Target, the short chain dehydrogenase FGM9 from Nectriaceae: MSGISFKSFVQSQYTPIPLPNHDFTGQTILITGASRGLGLEAASHFYRLNASKIILAVRDARKGPECIAFVRQYNPSSNTTVECWELDLTNVETIRQFVAKAKNLARLDAVILNAGMATMSFQAIDGMEKTLATNVTGTFLLAIGLLPALRLSGLRNNIRPRMVLVSSQGHEAAAFAERDADDIFAALNDADKTDMTDRYDTSKLIQLLAFYALKDTVDKSWPDSITFTAVDPGLCDTDLTRDIPLLIRIIHRIMKMLLARTAEVGGRCLVLGAADDEHSHGAYFKDGVIGSPPVAVTDPEGVELKNRVFSQLKSLLYSVDPQIMDACPVMESDEEAIRLN

Starting design, a 94-residue minibinder: GGELVVTTTEGEVLEIDFDPGNPEDLVRALVRVFEFLMERSDRIPDEDIERAVYKTFTVLVKAYYRATHSPRRLREQKTHYVLRFPNFVIRIVA

The two are predicted to dock like this:
Amino acid sequence: MSGISFKSFVQSQYTPIPLPNHDFTGQTILITGASRGLGLEAASHFYRLNASKIILAVRDARKGPECIAFVRQYNPSSNTTVECWELDLTNVETIRQFVAKAKNLARLDAVILNAGMATMSFQAIDGMEKTLATNVTGTFLLAIGLLPALRLSGLRNNIRPRMVLVSSQGHEAAAFAERDADDIFAALNDADKTDMTDRYDTSKLIQLLAFYALKDTVDKSWPDSITFTAVDPGLCDTDLTRDIPLLIRIIHRIMKMLLARTAEVGGRCLVLGAADDEHSHGAYFKDGVIGSPPVAVTDPEGVELKNRVFSQLKSLLYSVDPQIMDACPVMESDEEAIRLN
Amino acid sequence: GGELVVTTTEGEVLEIDFDPGNPEDLVRALVRVFEFLMERSDRIPDEDIERAVYKTFTVLVKAYYRATHSPRRLREQKTHYVLRFPNFVIRIVA
């Protein structure tokens, strides 16, 4: 490989993401996974852009003061309210309490589903593998639980609220070997048979499928009510360097140094995907640019998989927390029949 | 073993056999994918070449970890990865 040619090629791939200049005055923004990284940086951008209230959903509420201070550092005298709410997506009770607290908000303009984790170790929490619990079941139980608050906010304030999924390029690389199983989630939870080397990527694909299916479900019952957007902020930061040879670690580190965005730039992508724009509904933002839905959800096989994954996810979520599911009327048709049987 | 195949919409094919447990094979495969795509850079956008190289790398690292750290039953099963782009598809079986 020519060193000059390769270096020039890699350097030409860095197109800066513009600093967002949208106006969020008066808005209440909720961000999960907001204690560090993309979520915390996105919160700082919303603060800079005059959001009225920013809710940082964090796993450890004790880190709240530090996160709030980070967000406020641009203008400590601002009237923006920054709050930190406890949320552990592996703990259903914290999700219930979070949803109940969100019902009391005067308004809710955007929910950014950014929380996620990656591991190659199988650990079950209450019968659910931890990556699935965080990235899939917990995330969608929260998302569905917050839909009534979003809807009420839209009606009360004559606005169109937004639900934003922070996606990952990893969904494109997922093998998802369990896709043809009769019970996909049982197969994913089988420690003896499931492949944890593909788990993160599979979880991100399932997120994407379920998000677009949720969008379709809401569109049927509440047309033009809530804008759903997915955002790919670029390079996936995974824990792939552990227990691999030095040569591969060096290449991985070099590729991340050359190609990976900072958390501040990644945070810009989240804000750009959350901007109030009626043309965004159903869009997949890549590198801050509005785009069409990914092939994973538009191909005939992808549409079939999307529907099957979401049907099984709904059944699972009804067993996990029927009260949250029942409180969201758009969910009740097929799942009410399954649950009563 | 592993197999990597790149197929363009114009029918051009790159086929690579590799040992997923051998780091030098992984680097060689990645370089060959890059060179194949760069030779066609008049038809393949630079952005797609960058994404393809990075995604191929992440798949090859997953294949390596599976080959060296997974239980025997998983190492004996072939896993299929498909990376789709507007002008080409990369299939990896390892």

The target site includes nonpolar residues near the N-terminus (F6, F9), a largely hydrophobic stretch from L235 to L259, and a more polar region containing E172, D198 and D201. The binder faces it mainly with helix 2, supported by helices 1 and 3 and strand 3. All structures and binding effects here are computed, not measured. Each trial alters the incumbent, the best design so far.

## Trial 1: P23I

P23, in binder helix 1, rests against target P245 and I248. What happens with isoleucine there?

Result: The variant scores below the starting design. It has no reliable pose, so contacts cannot explain the drop.

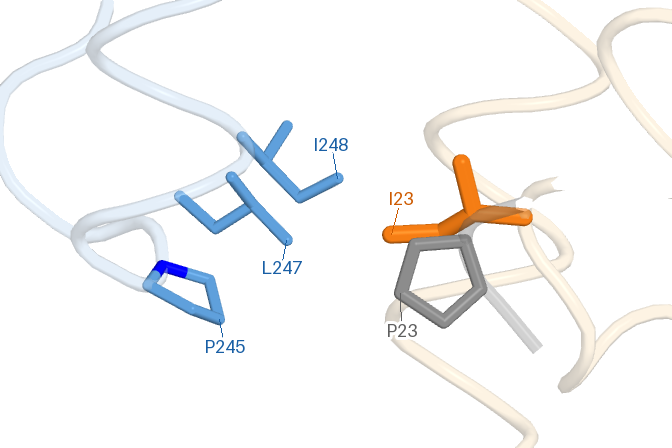
P23I near target P245, L247 and I248, with the old side chain gray, the new one orange and target residues blue. The close-ups each come from a single predicted structure, whose polar contacts are dashed; a bond that most other predictions lack is treated as absent in the text.

## Trial 2: Y64N

Y64, in binder helix 2, lies against target I244 and P245. How does asparagine compare?

Result: The substitution is expected to hurt. The binder's placement is uncertain, but a small polar side chain may suit these nonpolar neighbors poorly.

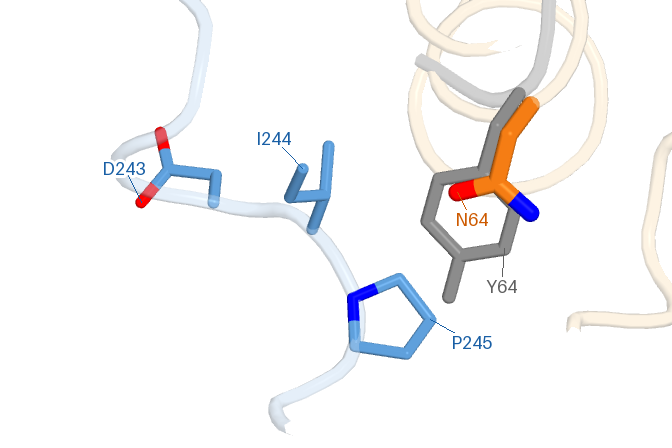
Y64N with target D243, I244 and P245.

## Trial 3: V61Y

V61, in binder helix 2, only grazes target L240, I244 and I248. What does a larger tyrosine do?

Result: The predicted effect is negative. No dependable pose emerges, so crowding by the ring is only a possibility.

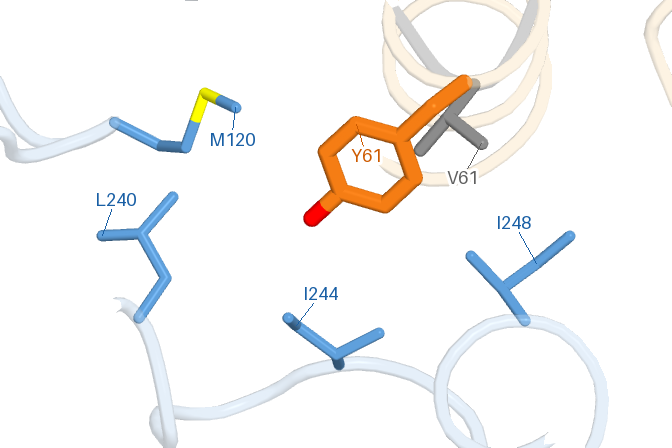
V61Y among target M120, L240, I244 and I248.

## Trial 4: K62M

K62, in binder helix 2, forms salt bridges with target D198 and D201 and a hydrogen bond to the A173 backbone. How does methionine fare?

Result: It is predicted to weaken binding, and the starting design stays. The pose is uncertain, but losing the charged amine behind those interactions is a likely cause.

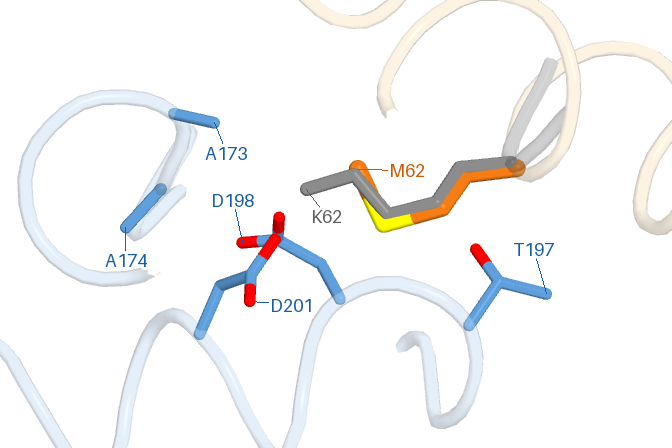
K62M laid onto the earlier design's pose, with target A173, D198 and D201.

## Trial 5: K55L

K55, in binder helix 2, contacts target Q169 and E172, forming a salt bridge with the latter. What follows from leucine here?

Result: The variant scores far above the starting design and becomes the incumbent. L55 keeps both neighbors without the salt bridge. Leucine may cover their aliphatic portions without the cost of burying a charge, and it also favors a helix.

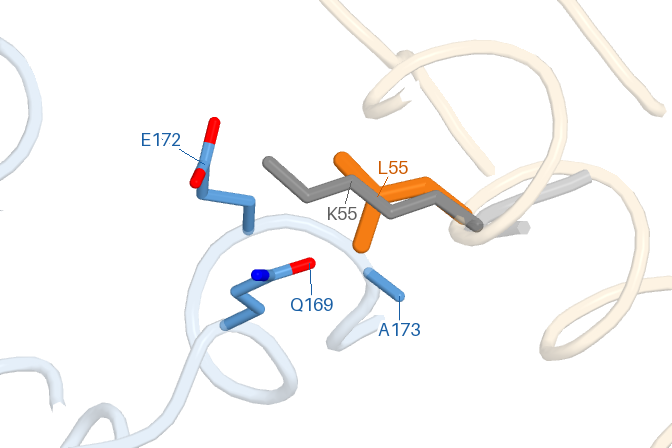
K55L beside target Q169, E172 and A173.

## Trial 6: H80V

H80, in binder strand 3, has only a glancing contact with target A175. Does valine make a difference?

Result: The prediction is essentially unchanged, and H80 stays. Valine is just as marginal to the interface, which probably explains the tie.

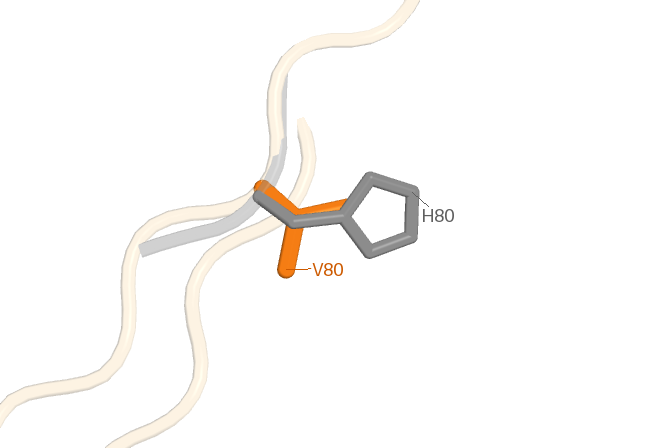
H80V, with no target residue close enough to draw.

## Trial 7: Y64I

In the incumbent, binder Y64 makes no consistent target contact. What does isoleucine do at this helix 2 position?

Result: It scores about level with the incumbent and is not kept. I64 meets target P245 and I248, and binder L26 also reaches I248. Taken with Y64N, this suggests that hydrophobic bulk matters here more than a ring.

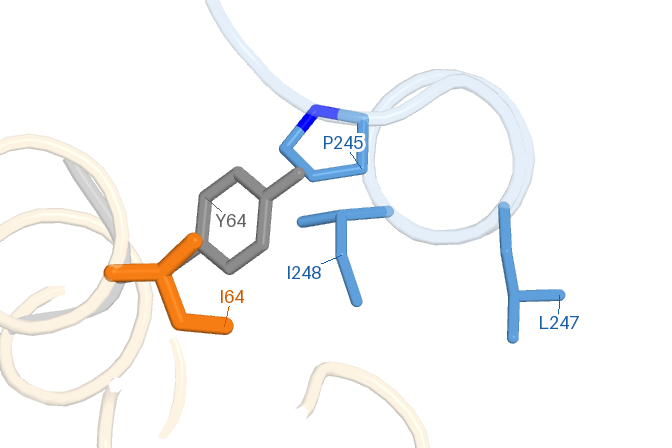
Y64I near target P245, L247 and I248.

## Trial 8: F57R

F57, in binder helix 2, sits against target I251, H252 and M255. How does the interface respond to arginine?

Result: The modelled interface deteriorates sharply. R57 touches and hydrogen-bonds to H252 but loses I251 and M255, while binder Y54 gains target Q169. The likely cost is trading a nonpolar ring for a charge on a hydrophobic surface.

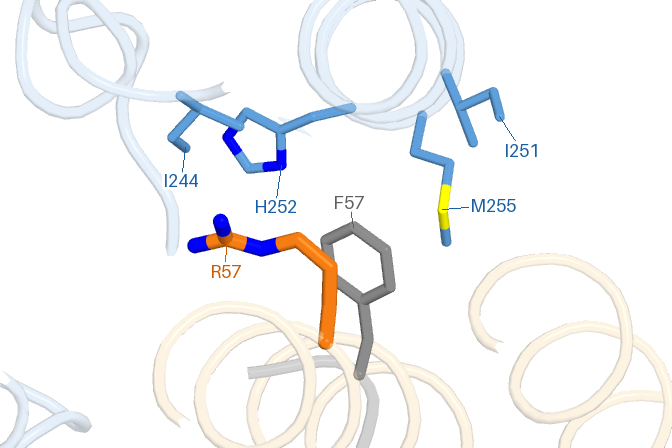
F57R with target I244, I251, H252 and M255.

## Trial 9: Y81E

Y81, in binder strand 3, leans on target A175. What is the effect of glutamate?

Result: It is predicted to weaken binding greatly. The binder cannot be placed reliably; lost ring packing and repulsion from nearby target D198 are possible causes.

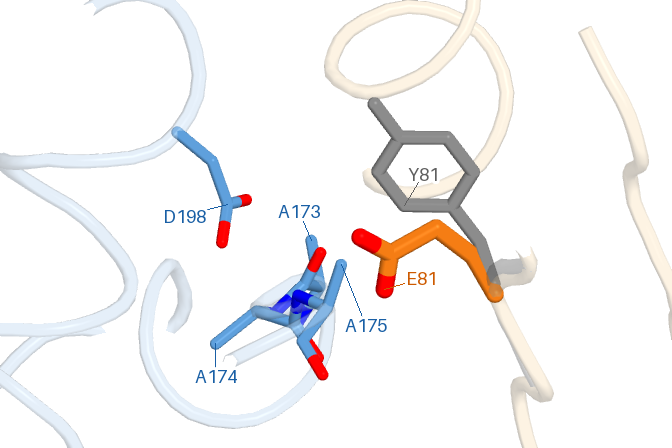
Y81E laid onto the earlier design's pose, with target A173, A174, A175 and D198.

## Trial 10: E50W

E50, in binder helix 2, contacts target F9 and Q13. How does tryptophan compare?

Result: The substitution is expected to help and is carried forward. W50 lies against F9, while binder F34 and I49 lose contact with that residue and binder Y65 gains target I244. An aromatic ring plausibly suits F9 better than a carboxylate does.

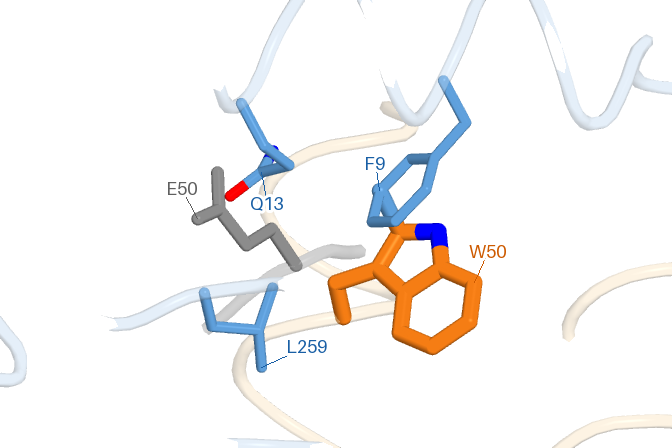
E50W beside target F9, Q13 and L259.

## Trial 11: W50Y

Binder W50 now rests on target F9. What if it becomes tyrosine?

Result: The predicted effect is neutral, so W50 remains. Y50 contacts target F9, Q13 and L259 and hydrogen-bonds to Q13. Either ring appears adequate, and the added contacts bring no evident advantage.

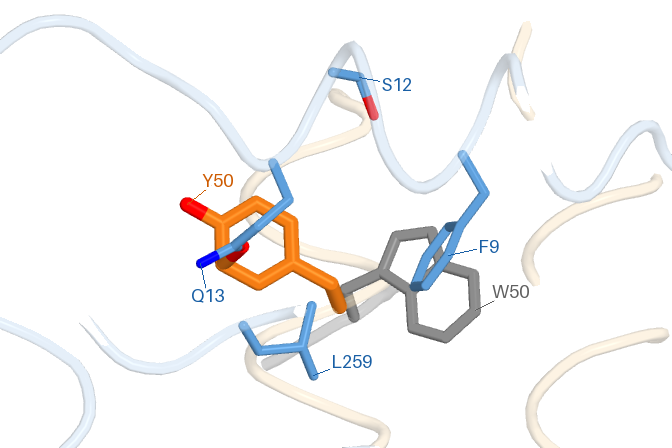
W50Y with target F9, S12, Q13 and L259.

## Trial 12: V53K

V53, in binder helix 2, just brushes target M255. How does the longer lysine fare?

Result: The variant scores below the incumbent. K53 makes fuller contact with M255, but bringing a charge to that nonpolar surface probably outweighs the extra packing.

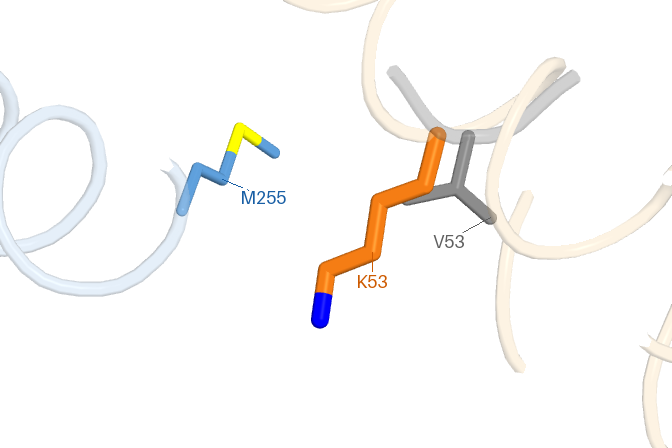
V53K next to target M255.

## Trial 13: L55Y

In the incumbent, binder L55 lies against target E172. What does tyrosine change?

Result: The modelled interface deteriorates, although Y55 touches both target Q169 and E172. Contacts alone do not explain this; the position may prefer a compact nonpolar side chain to either lysine or a bulky ring.

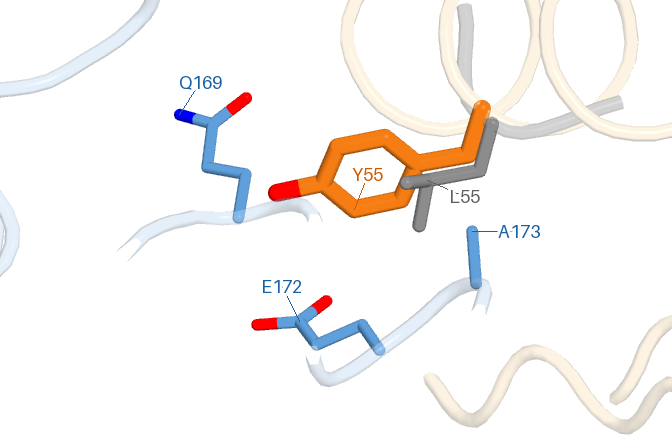
L55Y beside target Q169, E172 and A173.

## Trial 14: D46A

D46, in binder helix 2, scarcely reaches target F9. What happens with alanine?

Result: The substitution is predicted to strengthen binding and joins the incumbent. Binder A46, F34 and M38 now meet target F9, and F34 also reaches F6, while binder V27 loses target I251. Removing the charge may let this hydrophobic cluster close, and alanine may also steady the helix.

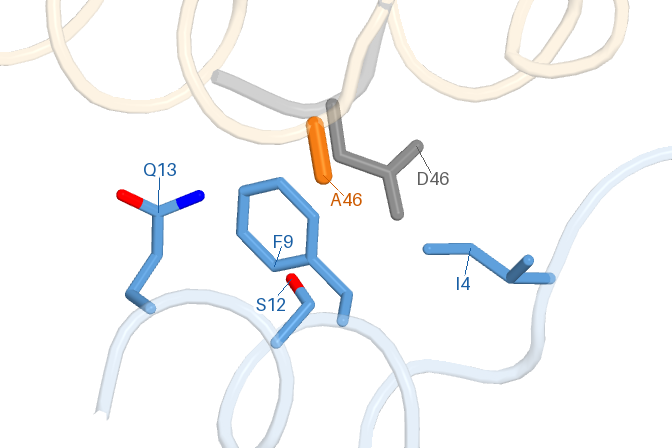
D46A near target I4, F9, S12 and Q13.

## Trial 15: L83F

L83, in binder strand 3, contacts target A173. How does phenylalanine compare?

Result: The predicted effect is negative, and L83 stays. F83 still meets A173, and binder V27, R73 and L74 gain target I251, K193 and D195, respectively. However, binder W50 loses a hydrogen bond to the target F9 backbone, and binder L55 and K62 lose target Q169 and T197. The larger ring may shift how the binder sits.

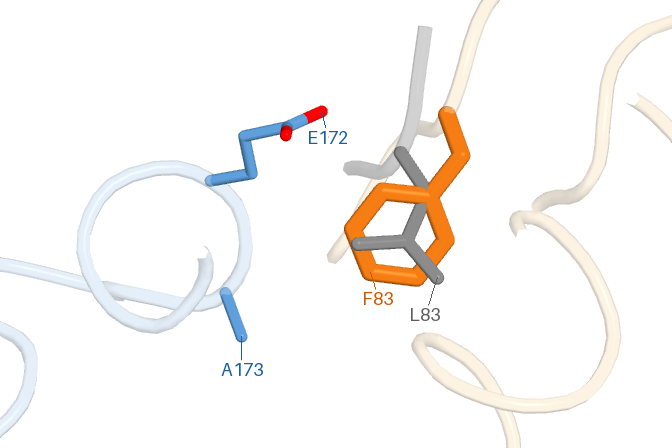
L83F with target E172 and A173.

## What the target wants

The best design carries K55L, E50W and D46A and scores far above the start: GGELVVTTTEGEVLEIDFDPGNPEDLVRALVRVFEFLMERSDRIPAEDIWRAVYLTFTVLVKAYYRATHSPRRLREQKTHYVLRFPNFVIRIVA

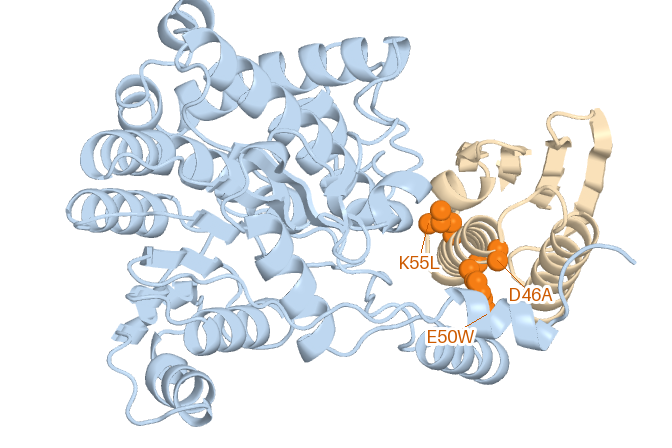
The final complex, with the target pale blue, the binder pale orange and side chains that differ from the start as orange spheres.

The predictions favor an interface carried by binder helix 2. Near target F9, they prefer small, uncharged alanine at binder position 46 and tryptophan or tyrosine at 50. Leucine suits position 55, opposite target Q169 and E172. Binder F57 supplies a ring for target I251, H252 and M255, while binder K62 supplies a positive charge for target D198 and D201.

Around that core, the predictions favor keeping binder P23, Y81 and L83, with tyrosine or isoleucine at 64. They disfavor lysine at 53, arginine at 57, glutamate at 81 and asparagine at 64, as well as the larger rings tried at 55, 61 and 83. Matching each side chain's size and charge to its surroundings appears to matter more than adding contacts.